Interviewer: The target is an XRE family transcriptional regulator from Brevundimonas, with the sequence: MCEISRMTQTEICEKSTLAKALKDRVGISTSYAHEIAHGQRTPSLRLAVKIEQVLGIAPARWVSPANDTSPASEAA

The starting antibody Fv, numbered sequentially along each chain, is: VH: EVQLQQSGPELVKPGASVKISCKTSGYDISKYDMYWVKQSLGKSLEWIGGNLPRYGKITYKQFFKGKATLTVDKSSSTAYMELRSLTSEDSAVYYCARGETRWNNAMGFWGQGTSVTVSS VL: DIVMTQSQKFMSTSVGDRVSVTCKSSQNILRYLAWYQQKPGQSPKALIYSADIRASGVPDHFTGSGSGTDFTLTISNVQSADLAEYFCQQFYSSPGTFGGGTKLEIK

Designer: All structures and effects on binding here come from a predictive model, not from laboratory measurement.

Interviewer: The first candidate is VH D28→E. How does it do?

Designer: It ranks about level with the start, which we keep. The mutation lengthens an acidic side chain in CDR-H1, but the model cannot place either antibody reliably on the target, so there are no contacts to compare.

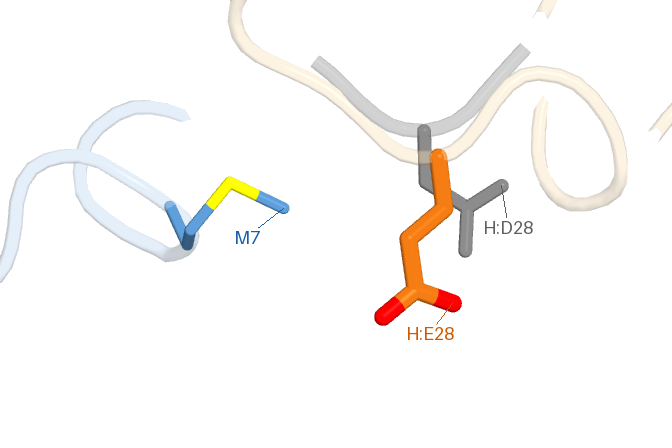
VH D28→E near target M7, with the old side chain gray, the new one orange and the target blue, as in all close-ups. Throughout, dashed lines are the polar contacts of just the one model drawn; a bond that most other predictions lack is treated as absent in the text.

Interviewer: What about VH Y55→F, in CDR-H2?

Designer: It ranks higher and becomes the best design so far. A defined binding pose now emerges, with the phenylalanine against target A60, R61 and A72. Removing the hydroxyl may suit the alanine methyls and the arginine's hydrocarbon stem, though I have no reliable tyrosine pose for comparison.

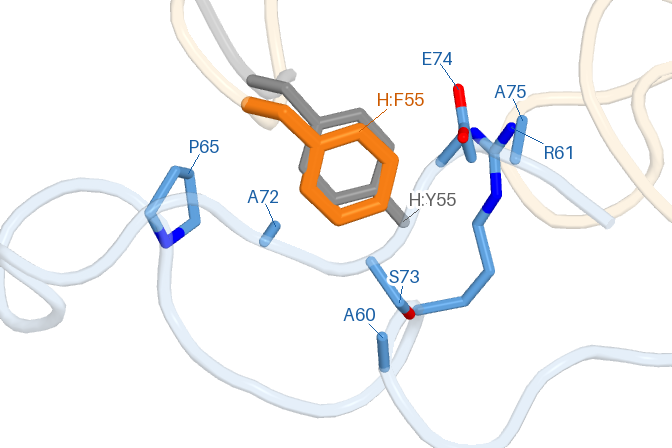
VH Y55→F with target A60, R61, P65 and A72.

Interviewer: And VH R102→P + N104→F, both in CDR-H3?

Designer: The predicted effect is strongly positive, and both mutations carry forward. The arginine sat close to target K15, another positive charge. Proline removes that pairing and keeps the backbone hydrogen bond to target R61. The asparagine only grazed target L55 and G56, whereas phenylalanine settles against the hydrophobic L18, L55 and I57.

Less repulsion and better nonpolar contact are both plausible reasons. The mutations come together and the pose shifts, so I cannot divide the credit.

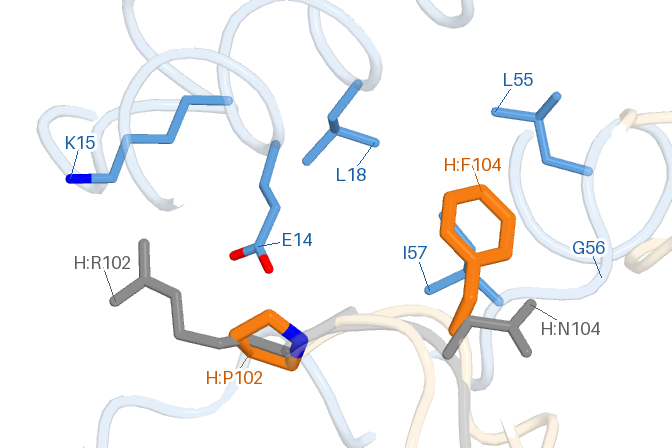
VH R102→P + N104→F with target K15, L18, L55, G56 and I57.

Interviewer: What happens with VH P102→L?

Designer: That is a poorer predicted binder, so proline stays. The backbone hydrogen bond to target R61 survives, but VH R54 loses its hydrogen bond to the backbone of target V63. Leucine is uncharged too, so avoiding a positive charge seems to be only part of the story. Proline's ring may hold the loop in a useful shape.

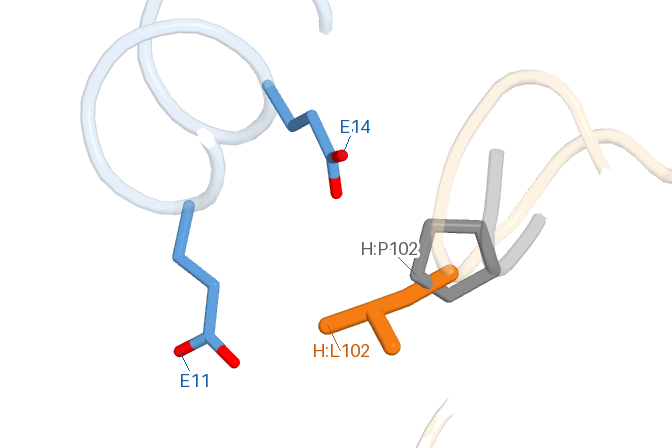
VH P102→L with target E11 and E14.

Interviewer: How does VL D52→E compare, in CDR-L2?

Designer: It ranks lower and is dropped. Both acids form a salt bridge with target R25, and the longer glutamate also rests against it. Elsewhere, VH F55 gains contact with target S73, and VH K57 pairs with target E74. VL R31 leaves the like-charged target R25 but loses its hydrogen bond to the backbone of target V54. That loss could matter, though such mixed changes give no clear explanation.

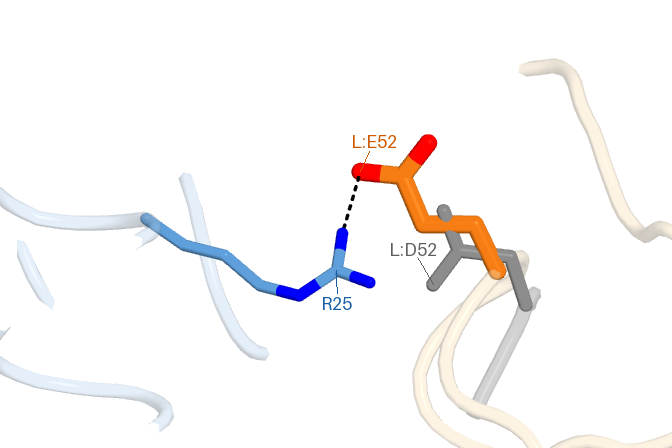
VL D52→E with target R25.

Interviewer: What does VH T101→S do?

Designer: It is superior by the score, making it the best design so far. Both residues lie against target E14 from CDR-H3, so the contacts don't explain the gain. Serine keeps the hydroxyl and sheds a methyl group, which might ease the fit.

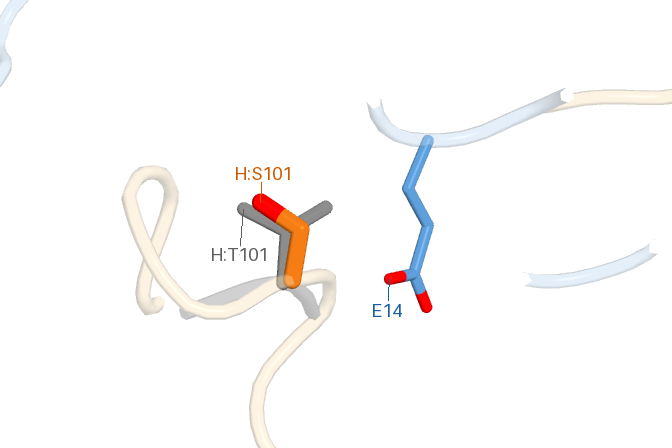
VH T101→S with target E14.

Interviewer: And VL Y32→F, in CDR-L1?

Designer: The ranking is essentially unchanged, and we keep tyrosine. It lies against target E52, G56 and I57, and hydrogen bonds to E52 and the backbone of A58. Phenylalanine gives up those bonds but touches all the same residues. I infer that the ring matters more than the hydroxyl.

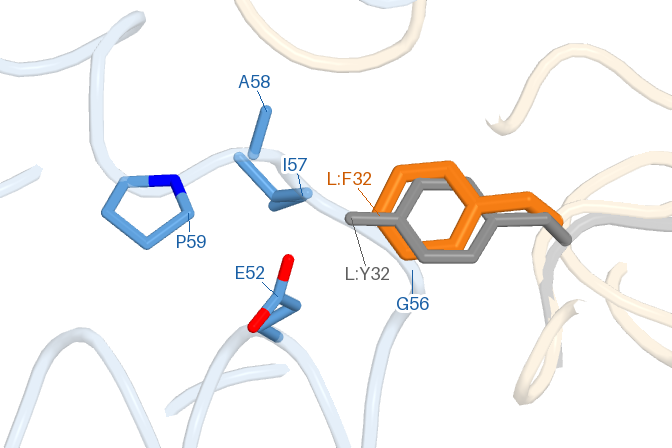
VL Y32→F with target E52, G56, I57 and A58.

Interviewer: Where does VL I53→Q land?

Designer: Below the best design so far, so isoleucine remains. Either side chain at this CDR-L2 position only brushes target R25 and L55. The visible difference is indirect: VH F104 loses contact with target L18. The more polar glutamine may unsettle the fit around that hydrophobic patch.

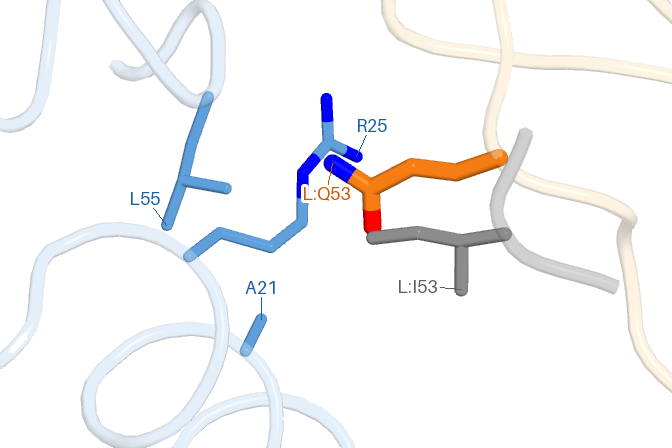
VL I53→Q with target A21, R25 and L55.

Interviewer: What about VH F104→M?

Designer: The predicted effect is negative, and phenylalanine is retained. Its ring sits against target L18 and I57, while methionine merely skims L55, G56 and I57. A new salt bridge between VH K31 and target E11 does not compensate. Both side chains are hydrophobic, which suggests that the patch also needs the breadth and rigidity of a ring.

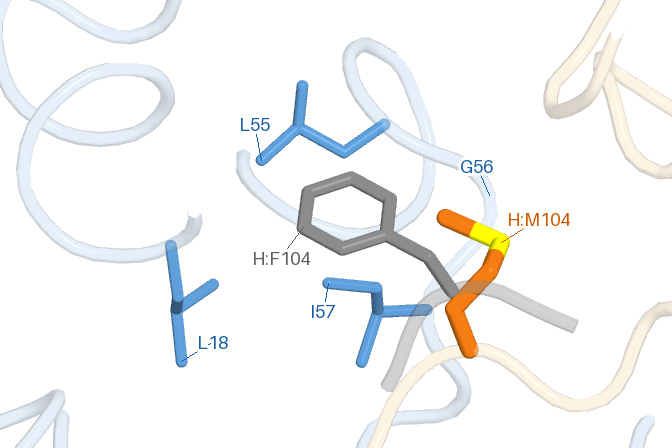
VH F104→M with target L18, L55, G56 and I57.

Interviewer: How does VL Y32→R + D52→L fare?

Designer: It ranks worse, and neither mutation is kept. Arginine forms a salt bridge with target E52 and both touches G56 and hydrogen bonds to its backbone, but it lacks the tyrosine's contacts with I57 and A58. Leucine rests against target R25 without the aspartate's salt bridge. The pose also shifts, and VL R31 is no longer close to target R25. Losing the ring or the acid could be responsible, and this candidate cannot separate them.

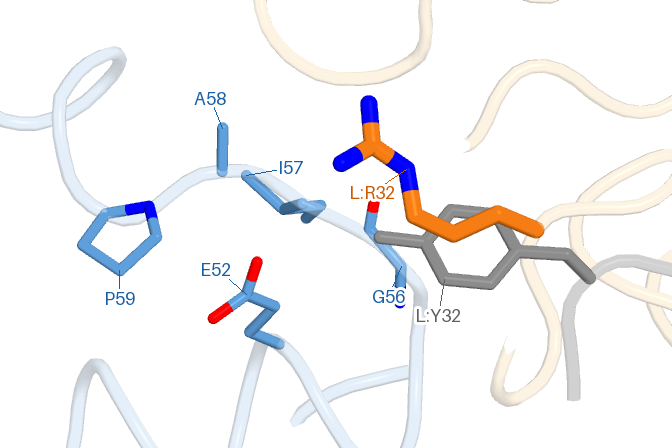
VL Y32→R with target E52, G56, I57 and A58.

Interviewer: What comes of VH G26→S, in CDR-H1?

Designer: The predicted effect is neutral, so glycine stays. It has no consistent target contact, and serine only just reaches target R6 and M7. VH K31 again pairs with target E11, with no evident benefit. This position appears peripheral.

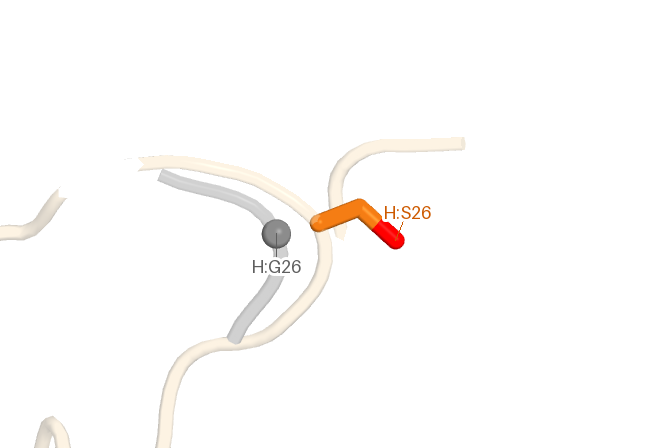
VH G26→S, with no target residue near enough to be drawn.

Interviewer: And VH R98→H, at the base of CDR-H3?

Designer: That is a far poorer predicted binder, and it is discarded. Arginine makes a salt bridge with target E14. With histidine, which is shorter and mostly uncharged at neutral pH, the model no longer settles on a pose. The salt bridge may anchor the whole arrangement.

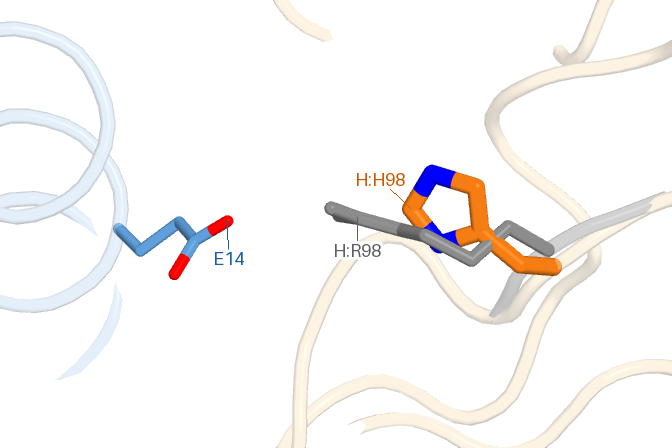
VH R98→H, overlaid on the earlier design's pose, with target E14.

Interviewer: What about VH R98→N?

Designer: It also ranks far lower, again without a dependable pose, so arginine stays. Asparagine can donate hydrogen bonds but has neither the charge nor the reach. Together, the two replacements suggest that target E14 needs a long, positively charged partner.

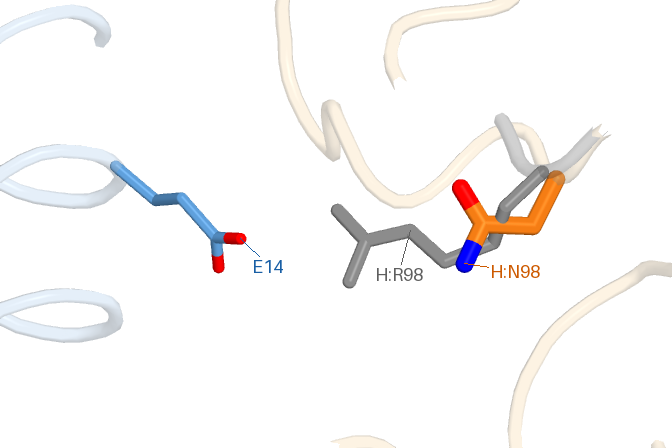
VH R98→N, overlaid on the earlier design's pose, with target E14.

Interviewer: How does VL F91→Y do, in CDR-L3?

Designer: It ranks better and takes over as the best design so far. Both rings make only glancing contact with target G56, and the added hydroxyl shows no new bond to the target. The contacts leave this gain unexplained.

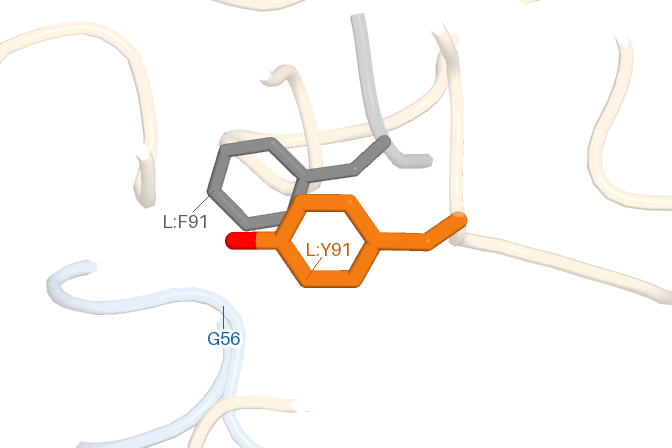
VL F91→Y with target G56.

Interviewer: What is the result of VH G99→A + VL Y32→F?

Designer: The pair ranks about the same and is not adopted. Neither glycine nor alanine at that CDR-H3 position holds a lasting target contact. Phenylalanine again loses the tyrosine's hydrogen bonds while covering target E52, G56, I57 and A58. VH R54 gains a hydrogen bond between its backbone and that of target A66, with no net benefit.

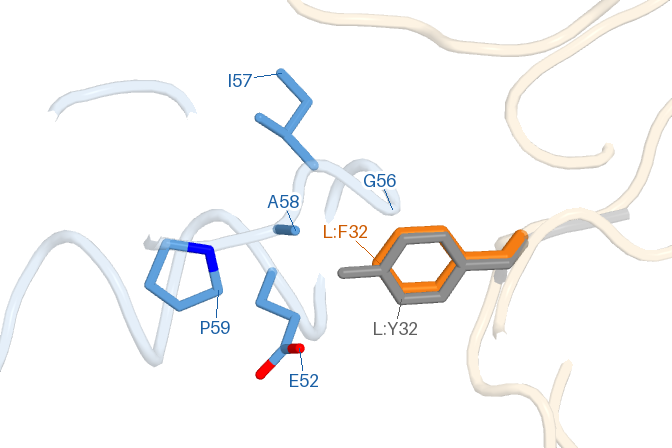
VL Y32→F with target E52, G56, I57 and A58.

Interviewer: And VH F55→R?

Designer: It is inferior by the score, so we keep phenylalanine. The ring lies against target A60 and R61. Arginine instead reaches A76 at the end of the target chain, touching it and hydrogen bonding to its backbone. The pose shifts, separating VH F104 from target L55 and VH N105 from target R61. A positive side chain probably sits poorly beside target R61, and since tyrosine also ranked below phenylalanine, the site seems to prefer a nonpolar ring.

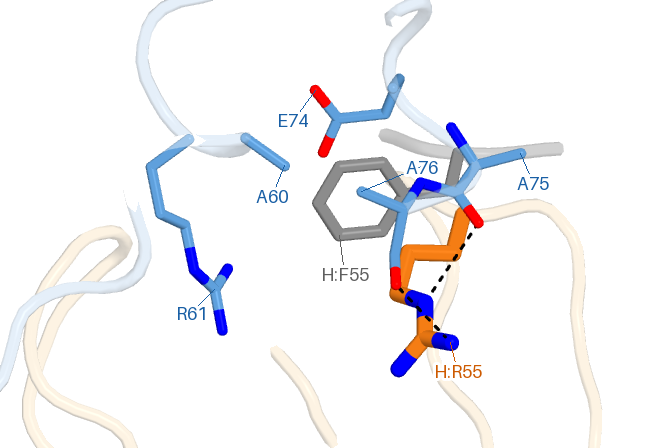
VH F55→R with target A60, R61 and A76.

Interviewer: What about VL Y32→F alone, now that VL Y91 is in place?

Designer: Once more the ranking holds steady, and tyrosine remains. The hydrogen bonds to target E52 and the A58 backbone disappear, while the ring still covers E52, G56, I57 and A58. The hydroxyl looks dispensable in this background too.

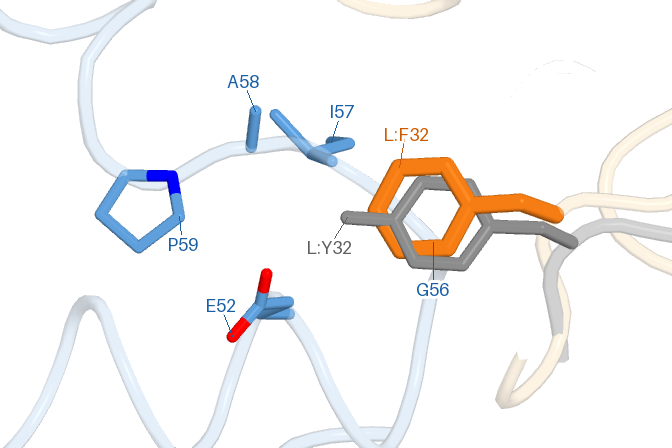
VL Y32→F with target E52, G56, I57 and A58.

Interviewer: Which design is best overall?

Designer: The one carrying VH Y55→F + T101→S + R102→P + N104→F + VL F91→Y. It ranks far higher than the start, and the model is confident of its interface. Its sequence is: VH: EVQLQQSGPELVKPGASVKISCKTSGYDISKYDMYWVKQSLGKSLEWIGGNLPRFGKITYKQFFKGKATLTVDKSSSTAYMELRSLTSEDSAVYYCARGESPWFNAMGFWGQGTSVTVSS VL: DIVMTQSQKFMSTSVGDRVSVTCKSSQNILRYLAWYQQKPGQSPKALIYSADIRASGVPDHFTGSGSGTDFTLTISNVQSADLAEYFCQQYYSSPGTFGGGTKLEIK

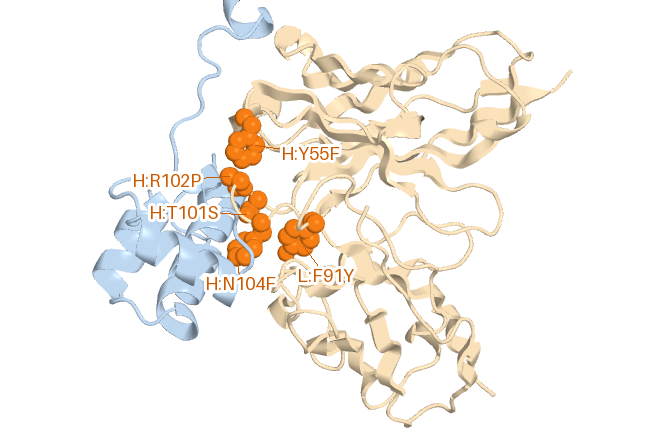
The final complex, with the target pale blue, the binder pale orange and the side chains that differ from the start as orange spheres.

Interviewer: So what does this target want from a binder?

Designer: The predictions favor a charged anchor beside an aromatic core. VH R98 pairs with target E14, which also takes a hydrogen bond from VH Y32. VH F104 covers target L18, L55 and I57, alongside VH W103, which lies against target E14, K15, L18, I57 and W62 and is never varied here. In that same loop, the model prefers a small serine at VH 101 and proline at VH 102.

Target R61 is another hub, with the nonpolar ring of VH F55 against it, a salt bridge from VH D33 and a hydrogen bond to its backbone from VH R54. In VL, the predictions favor the short acid D52 opposite target R25, and accept tyrosine or phenylalanine at position 32 over target E52, G56 and I57. They also prefer VL I53 and Y91, although both make little direct contact.

They argue most strongly against replacing VH R98 with a shorter, neutral residue. They also disfavor methionine at VH 104, leucine at VH 102, arginine at VH 55, glutamate at VL 52, glutamine at VL 53 and, more tentatively, a positive charge beside target K15. An extra salt bridge at the edge of the interface is no reason to expect tighter binding, especially when a central contact is lost.